Engineer: The target is MYPE8070, a nucleoid-associated protein from Mycoplasmoidaceae. The site lies mainly along its N-terminal helix, and our design is a 65-residue minibinder with two helices.

Target sequence: MNMQKMLQQAKALQSKMEKKIKEFEQEEFEFVYQKSITIQIKGNYEIIKMDINKELIDPEDKTMLEEMISEAINEAISAITEEKEKITKGAMPF

Starting binder: SKTFLEEFKEIVEQLASDAKEVIRDAKESGKPLTPEEKEFISVVKELAKMYRKMARSAAEAEANQ

Predicted structure:
């Protein structure tokens, strides 16, 4: 085996995979939950912005707001995870 | 009908086998690893790390279904 050729092949694969992962992690997604909560989130799950409709803010019902926020976030996470699977299910470039 | 993750795993496993052979040959010859051999082993370790990260994300998606 030629070590320089093996190393070059491993580095090319590493570079390609790093690029694919970084591109997805920087991709921005927008999710709207029940027309009331909007989440802008990246493929690495970083939440950029959360906009909550004022009508949801009721000091007398904190629990409902907490549950809606939790559900909105979990749905966004699930959707991003599904998009990651599309990347992992594609054929290798070789 | 292999998935990308399955193909990536197979390539990383072959590279890991090659890295083990490089280490074994160095031990049998009594010679230290060359700089290129050390770099190859390092790159293979990073590829294995990338695979584990991707495989963990796929498992999380299945658990959420």
């Amino acid at each position: 085996m030629n070590m320089q050729k093996m190393l070059q092949q491993a580095k090319a694969l590493q570079s390609k995979m790093e690029k694919k992962i970084k591109e997805f992690e920087q991709e921005e997604f927008e999710f709207v939950y029940q027309k009331s909560i909007t989440i802008q989130i990246k493929g690495n799950y970083e939440i950029i912005k959360m906009d909550i409709n004022k009508e949801l803010i009721d000091p007398e019902d904190k629990t409902m707001l907490e549950e809606m926020i939790s559900e909105a976030i979990n749905e966004a996470i699930s959707a991003i995870t599904e998009e990651k699977e599309k990347i992992t299910k594609g054929a290798m470039p070789f | 009908s292999k998935t990308f993750l399955e193909e990536f795993k197979e390539i990383v496993e072959q590279l890991a086998s090659d890295a083990k052979e490089v280490i074994r040959d160095a031990k049998e010859s009594g010679k230290p690893l060359t700089p290129e051999e050390k770099e190859f082993i390092s790159v293979v370790k990073e590829l294995a790390k990338m695979y584990r990260k991707m495989a963990r994300s796929a498992a999380e998606a299945e658990a959420n279904q």

Analyst: Every structure and binding effect we discuss is computed, with none measured in a laboratory. At the start, binder Phe40, Val43 and Leu47 follow the target helix from Met3 to Gln14, while binder Phe4, Phe8 and Met54 gather around target Met17.

Engineer: The first trial combines E39I and M50Y, both in the binder's second helix. What happens?

Analyst: The pair is predicted to impair binding. Binder Glu39 originally rests against target Leu7 and forms a salt bridge with target Lys11, while binder Met50 meets target Gln14 and Glu18. The variant cannot be placed reliably. Losing the charge pair may matter, but this trial cannot separate the mutations.

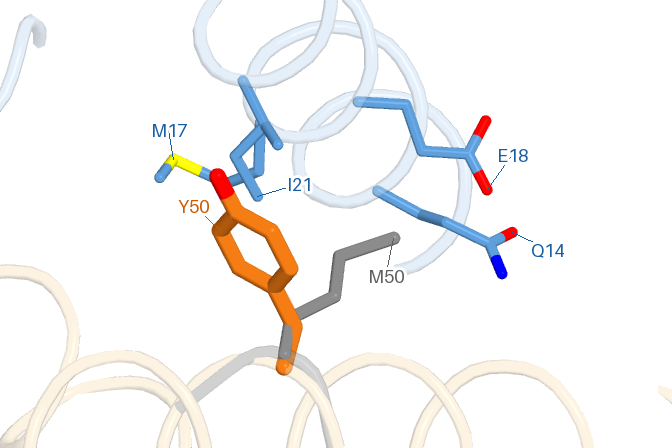
M50Y laid onto the earlier pose near target Gln14, Met17, Glu18 and Ile21, with the old side chain gray, the new one orange and target residues blue. Each close-up shows one of several predicted models, with close polar atoms joined by dashes; a bond that most other predictions lack is treated as absent in the text.

Engineer: What about F40L, in the same helix?

Analyst: It is predicted to be deleterious. Binder Phe40 covers a hydrophobic patch of target Met3, Met6, Leu7 and Ala10. The smaller leucine probably cannot span it, though there is no dependable bound model to check.

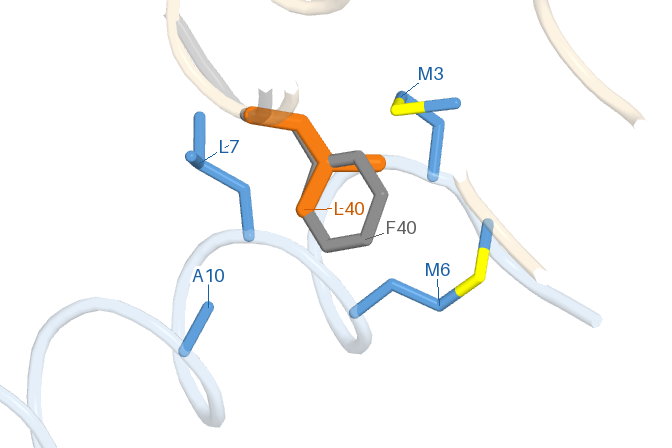
F40L beside target Met3, Met6, Leu7 and Ala10.

Engineer: And E7A with E46T, one in each helix?

Analyst: Together they are predicted to improve binding greatly, and both enter the working design. Binder Glu7 has no steady contact, whereas Ala7 grazes target Met92. Binder Thr46 settles against target Gln14, which the glutamate only brushes. The pose also shifts: binder Phe4 gains target Pro93, and binder Leu47 loses target Ala10. Shorter, uncharged side chains may allow a better seating, but neither mutation can take the credit alone.

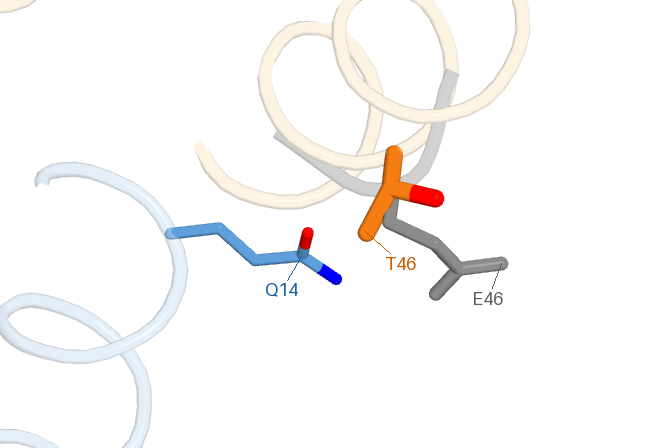
E46T beside target Gln14.

Engineer: How does E39Y fare on that background?

Analyst: It is predicted to diminish binding sharply. Tyrosine cannot reproduce binder Glu39's salt bridge to target Lys11, and no trustworthy pose emerges. That suggests the charge matters beyond simply covering target Leu7.

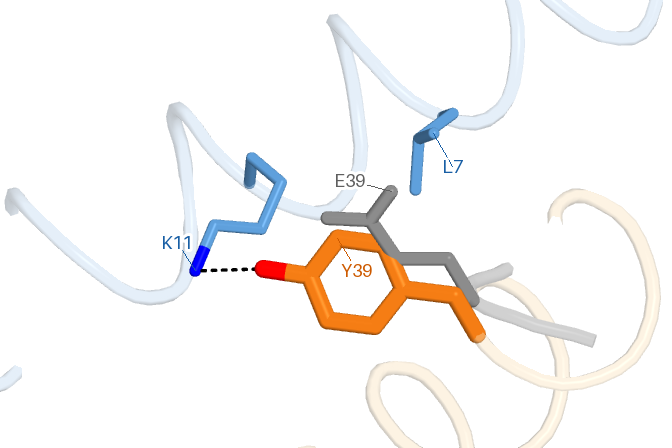
E39Y near target Leu7 and Lys11.

Engineer: What does L15V do in the first helix?

Analyst: This mutation is predicted to be very harmful. Binder Leu15 only skims target Leu13, and valine has no steady partner. Farther away, binder Phe4 loses its backbone hydrogen bonds to target Thr88 and Gly90, and replaces binder Thr3 against target Lys89. Valine is shorter and less suited to helices, so it may disturb how this helix presents the binder's N-terminus.

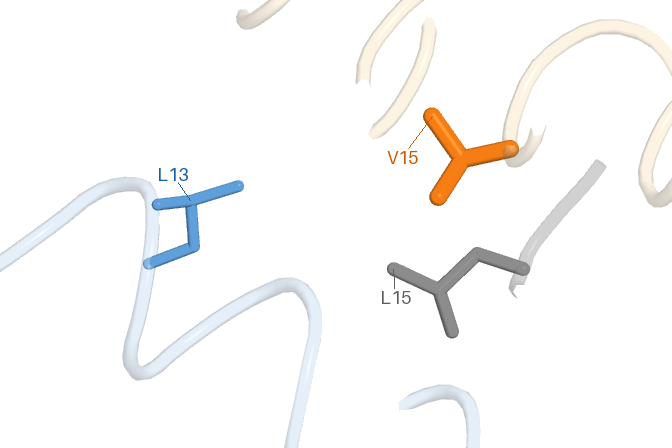
L15V near target Leu13.

Engineer: How about A61T and Q65Y, toward the binder's C-terminus?

Analyst: They are predicted to impair binding severely. Binder Ala61 lightly contacts target Thr81 and Glu85, while threonine grazes target Tyr45, Ile77 and Thr81. Binder Tyr65 loses the glutamine's faint contact with target Glu82. Binder Phe4 also gives up its backbone hydrogen bonds and target Pro93, which may explain more than the local changes do.

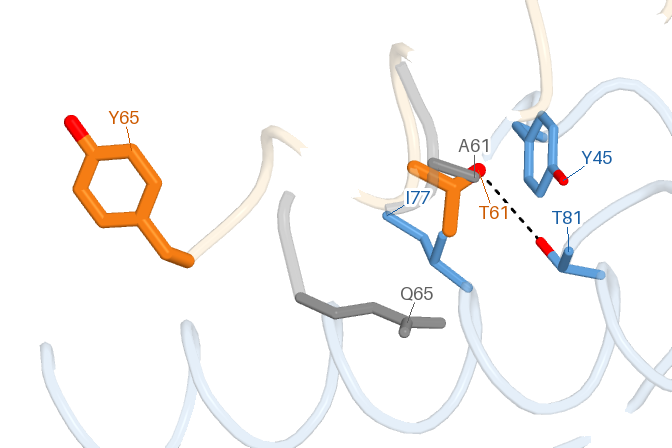
A61T and Q65Y with target Tyr45, Ile77 and Thr81, the old binder laid onto the new pose.

Engineer: What follows from D18P?

Analyst: It is predicted to be strongly deleterious. Proline keeps the aspartate's contact with target Met6 and adds target Met1, yet binder Phe4's backbone hydrogen bonds disappear and binder Thr3 leaves target Lys89. Proline lacks the amide hydrogen a helix needs, so distortion of the first helix is a plausible cause.

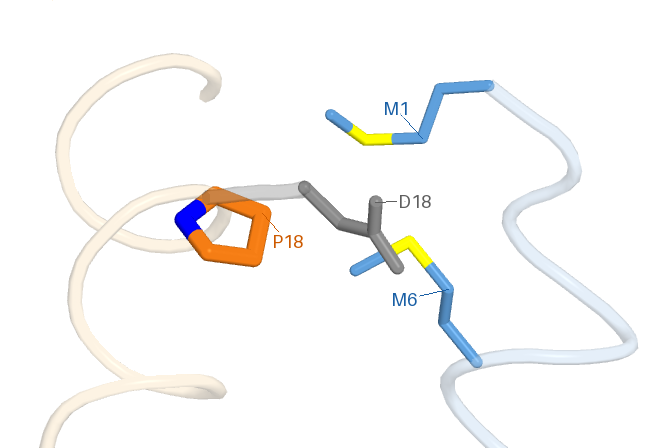
D18P beside target Met1 and Met6.

Engineer: And D18N together with L47M?

Analyst: That combination is predicted to diminish binding greatly. Beforehand, binder Asp18 lies against target Met6, and binder Leu47 against target Leu13 and Gln14. Afterward the placement is too uncertain to show which mutation is responsible.

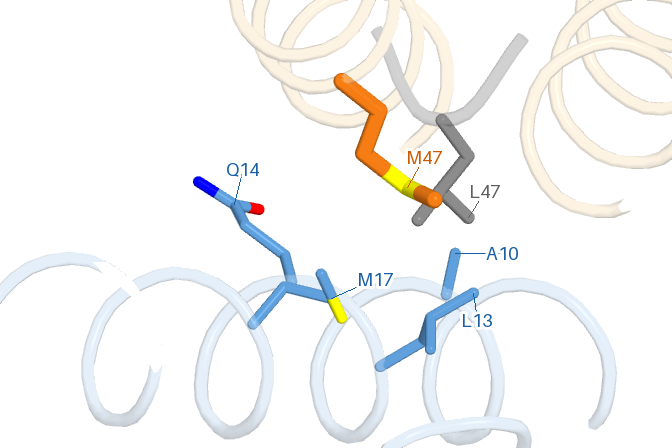
L47M among target Ala10, Leu13, Gln14 and Met17.

Engineer: What does M50Y do by itself?

Analyst: It is predicted to be harmful. Tyrosine keeps the methionine's contact with target Glu18 and adds a hydrogen bond to it. However, binder Phe4 loses target Pro93, and binder Met54 loses target Ile21. The rigid ring may buy a polar contact at the expense of hydrophobic packing elsewhere.

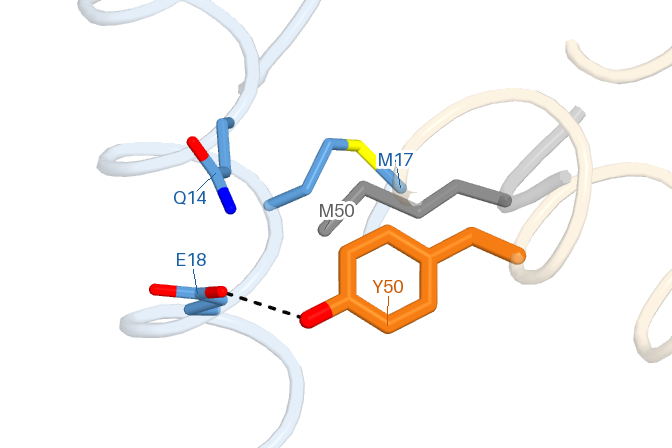
M50Y near target Gln14, Met17 and Glu18.

Engineer: Next come E21I and A61D. What is the result?

Analyst: These are predicted to impair binding. Binder position 21 contacts target Met1 with either side chain. Binder Asp61, however, puts a negative charge near target Glu85, which alanine merely brushes, and binder Phe4 loses its backbone bond to target Thr88. Repulsion could contribute, although a similar close approach of binder Glu62 to that glutamate disappears.

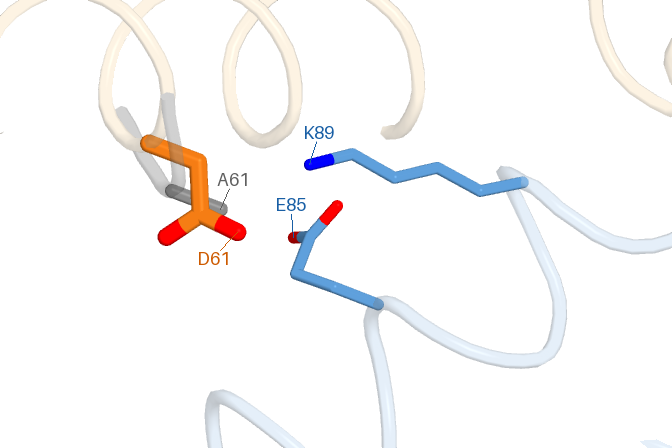
A61D near target Glu85 and Lys89, the old binder laid onto the new pose.

Engineer: What about S57E, in the second helix?

Analyst: It is predicted to boost binding and joins the working design. Binder Ser57 has no steady partner, whereas glutamate forms a salt bridge with target Lys84. Its length and negative charge appear to suit that lysine.

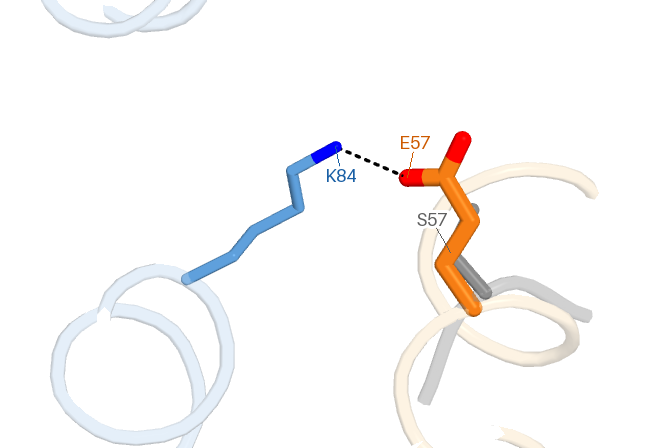
S57E beside target Lys84.

Engineer: How do A7Q and E37Y compare with that?

Analyst: The pair is predicted to be beneficial, and the working design takes both. Binder Ala7 has no steady contact by now, while Gln7 lies against target Met92. Binder Tyr37 meets target Met3, as the glutamate does. Glutamine's reach may help, as may an aromatic ring beside methionine, but their shares are unresolved.

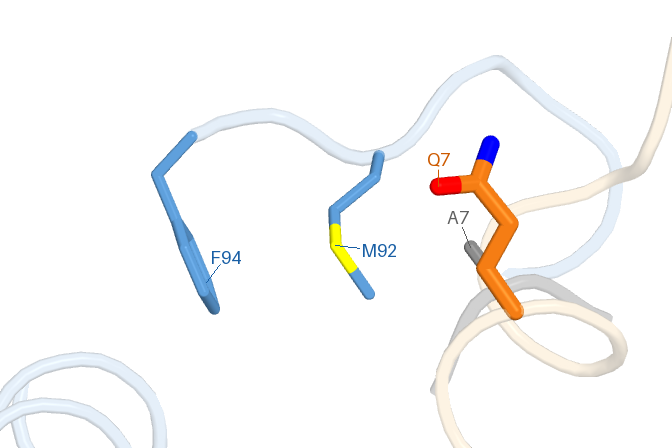
A7Q near target Met92 and Phe94.

Engineer: And E36V, early in the second helix?

Analyst: It is predicted to diminish binding. Binder Glu36 touches target Met3 and Gln4, while valine retains only the methionine. It is probably too short to reach the polar neighbor.

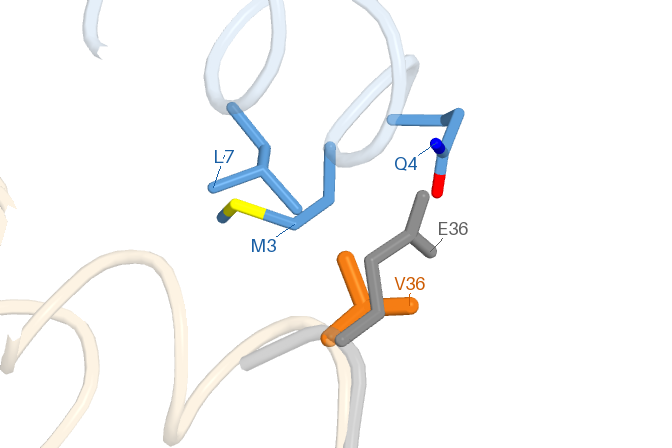
E36V near target Met3, Gln4 and Leu7.

Engineer: What happens with F4Y and M54N?

Analyst: They are predicted to be highly deleterious. Binder Phe4 nestles among target Met17, Ile87, Thr88, Met92 and Pro93, and binder Met54 also meets target Met17. Both mutations add polarity to this largely hydrophobic region, a possible cause, though the variant has no reliable pose.

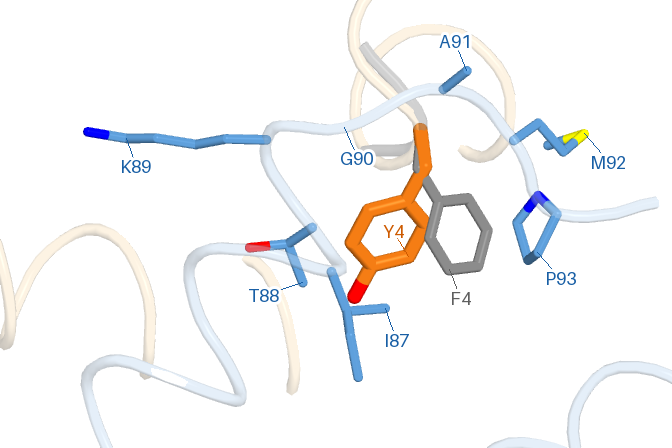
F4Y laid onto the earlier pose beside target Ile87 through Pro93.

Engineer: What about T3Q with E39W?

Analyst: This pairing is predicted to impair binding substantially. Binder Thr3, in the N-terminal loop, normally leans on target Lys89, and binder Glu39 pairs with target Lys11. The new contacts are uncertain. The result fits the other losses of Glu39, but T3Q may contribute too.

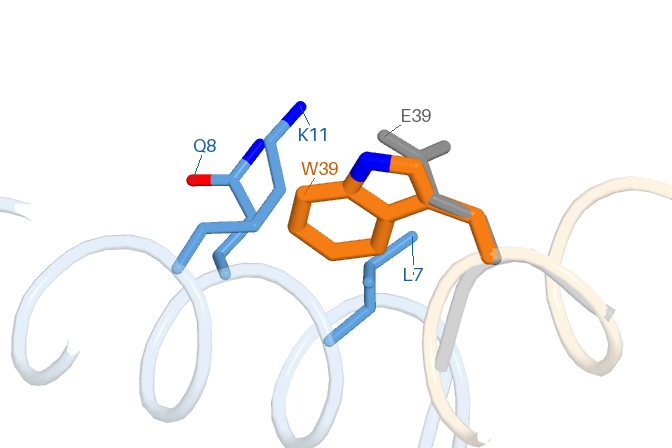
E39W laid onto the earlier pose near target Leu7, Gln8 and Lys11.

Engineer: And F8G with Q65K?

Analyst: They are predicted to be very harmful. In the working design, binder Phe8 covers target Leu13 and Met17, and binder Gln65 hydrogen-bonds to target Glu85. No convincing complex emerges for the variant. Glycine removes the ring and tends to loosen helices, but its effect is not separated from the lysine's.

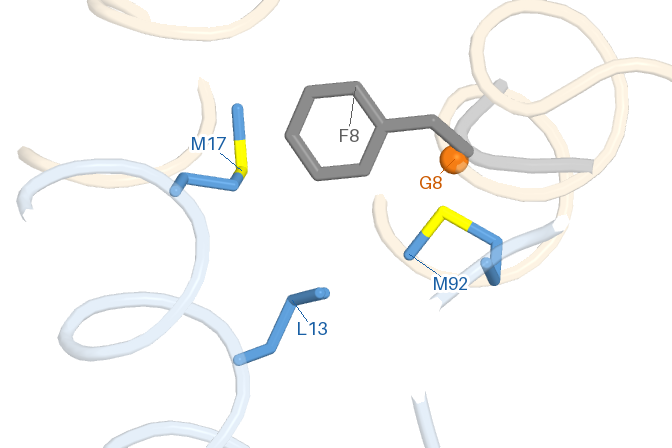
F8G near target Leu13, Met17 and Met92.

Engineer: How does F4M fare alongside E36V?

Analyst: The two are predicted to diminish binding. Binder Met4 keeps most of the ring's partners but trades target Pro93 for Ala91, and binder Val36 again misses target Gln4. Since E36V is unfavorable alone, this trial says little about F4M.

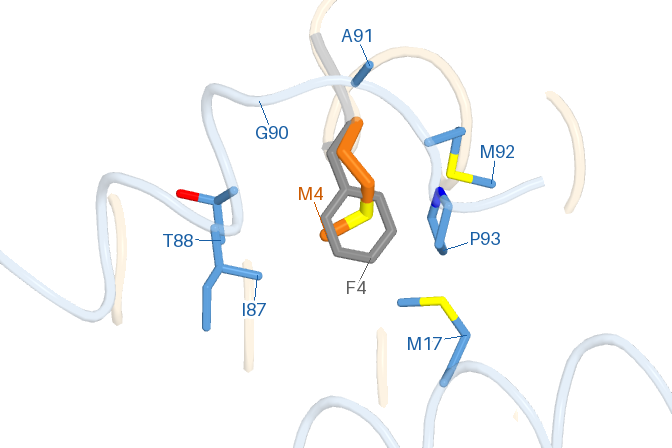
F4M among target Met17, Ile87, Thr88 and Gly90 through Pro93.

Engineer: What does T3E do?

Analyst: It is predicted to impair binding greatly. Glutamate loses the threonine's contact with target Lys89 and finds no steady replacement. Binder Phe4 picks up that lysine but loses target Ile87, Pro93 and the backbone bond to target Gly90. I infer that binder Thr3 helps position its neighbor, and a nearby opposite charge does not guarantee a salt bridge.

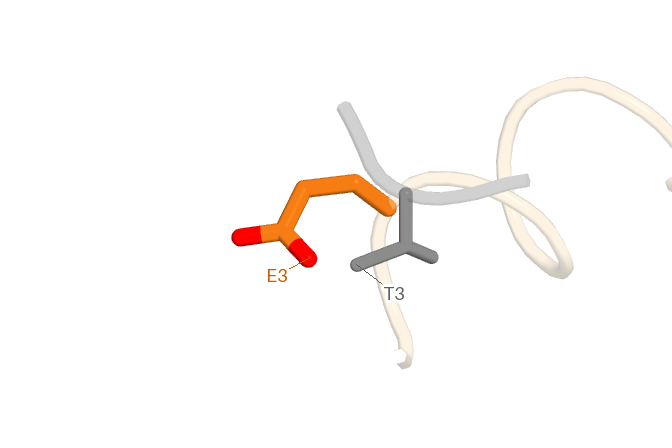
T3E with the old binder laid onto the new pose and no target residue close enough to draw.

Engineer: And F4M alone?

Analyst: It is predicted to be deleterious. Methionine again exchanges target Pro93 for Ala91, while keeping the backbone bond to target Gly90 and adding one to target Thr88. Binder Ala61 also settles against target Glu85. Those gains apparently cannot replace the fit of a flat, rigid ring.

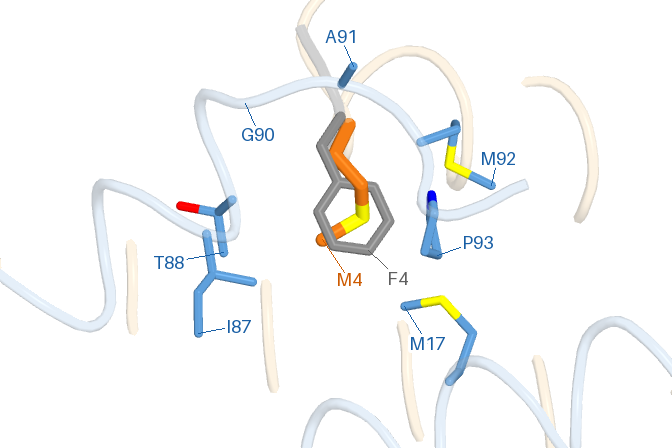
F4M beside target Met17, Ile87, Thr88 and Gly90 through Pro93.

Engineer: Which design is best overall?

Analyst: The one carrying E7Q, E37Y, E46T and S57E relative to the start. Together they are predicted to improve binding greatly, and the interface is modelled with confidence.

Final binder: SKTFLEQFKEIVEQLASDAKEVIRDAKESGKPLTPEYKEFISVVKTLAKMYRKMAREAAEAEANQ

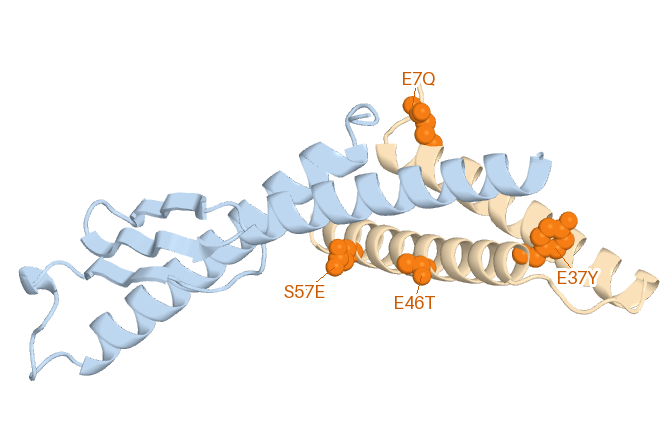
The whole final complex, with the target pale blue, the binder pale orange and side chains that differ from the start as orange spheres.

Engineer: So what does this target want from a binder?

Analyst: The predictions favor hydrophobic cover along the target helix: binder Phe40 over target Met3, Met6, Leu7 and Ala10, continued by binder Val43, Leu47, Phe8 and Met54. They favor binder Phe4 between target Met17 and the target's C-terminal loop, with backbone hydrogen bonds from binder Phe4 and Leu5 to target Gly90 and Thr88. Binder Thr3 and Leu15 appear to support that arrangement.

Around this core, they favor binder Glu39 and Glu57 opposite target Lys11 and Lys84, and binder Glu36 reaching target Gln4. Binder Thr46, Gln7 and Tyr37 are favored too, though only on evidence from paired mutations. They argue against replacing the phenylalanines, putting proline or glycine in the first helix, placing an acid at binder position 61 near target Glu85, or gaining a local contact while dislodging binder Phe4.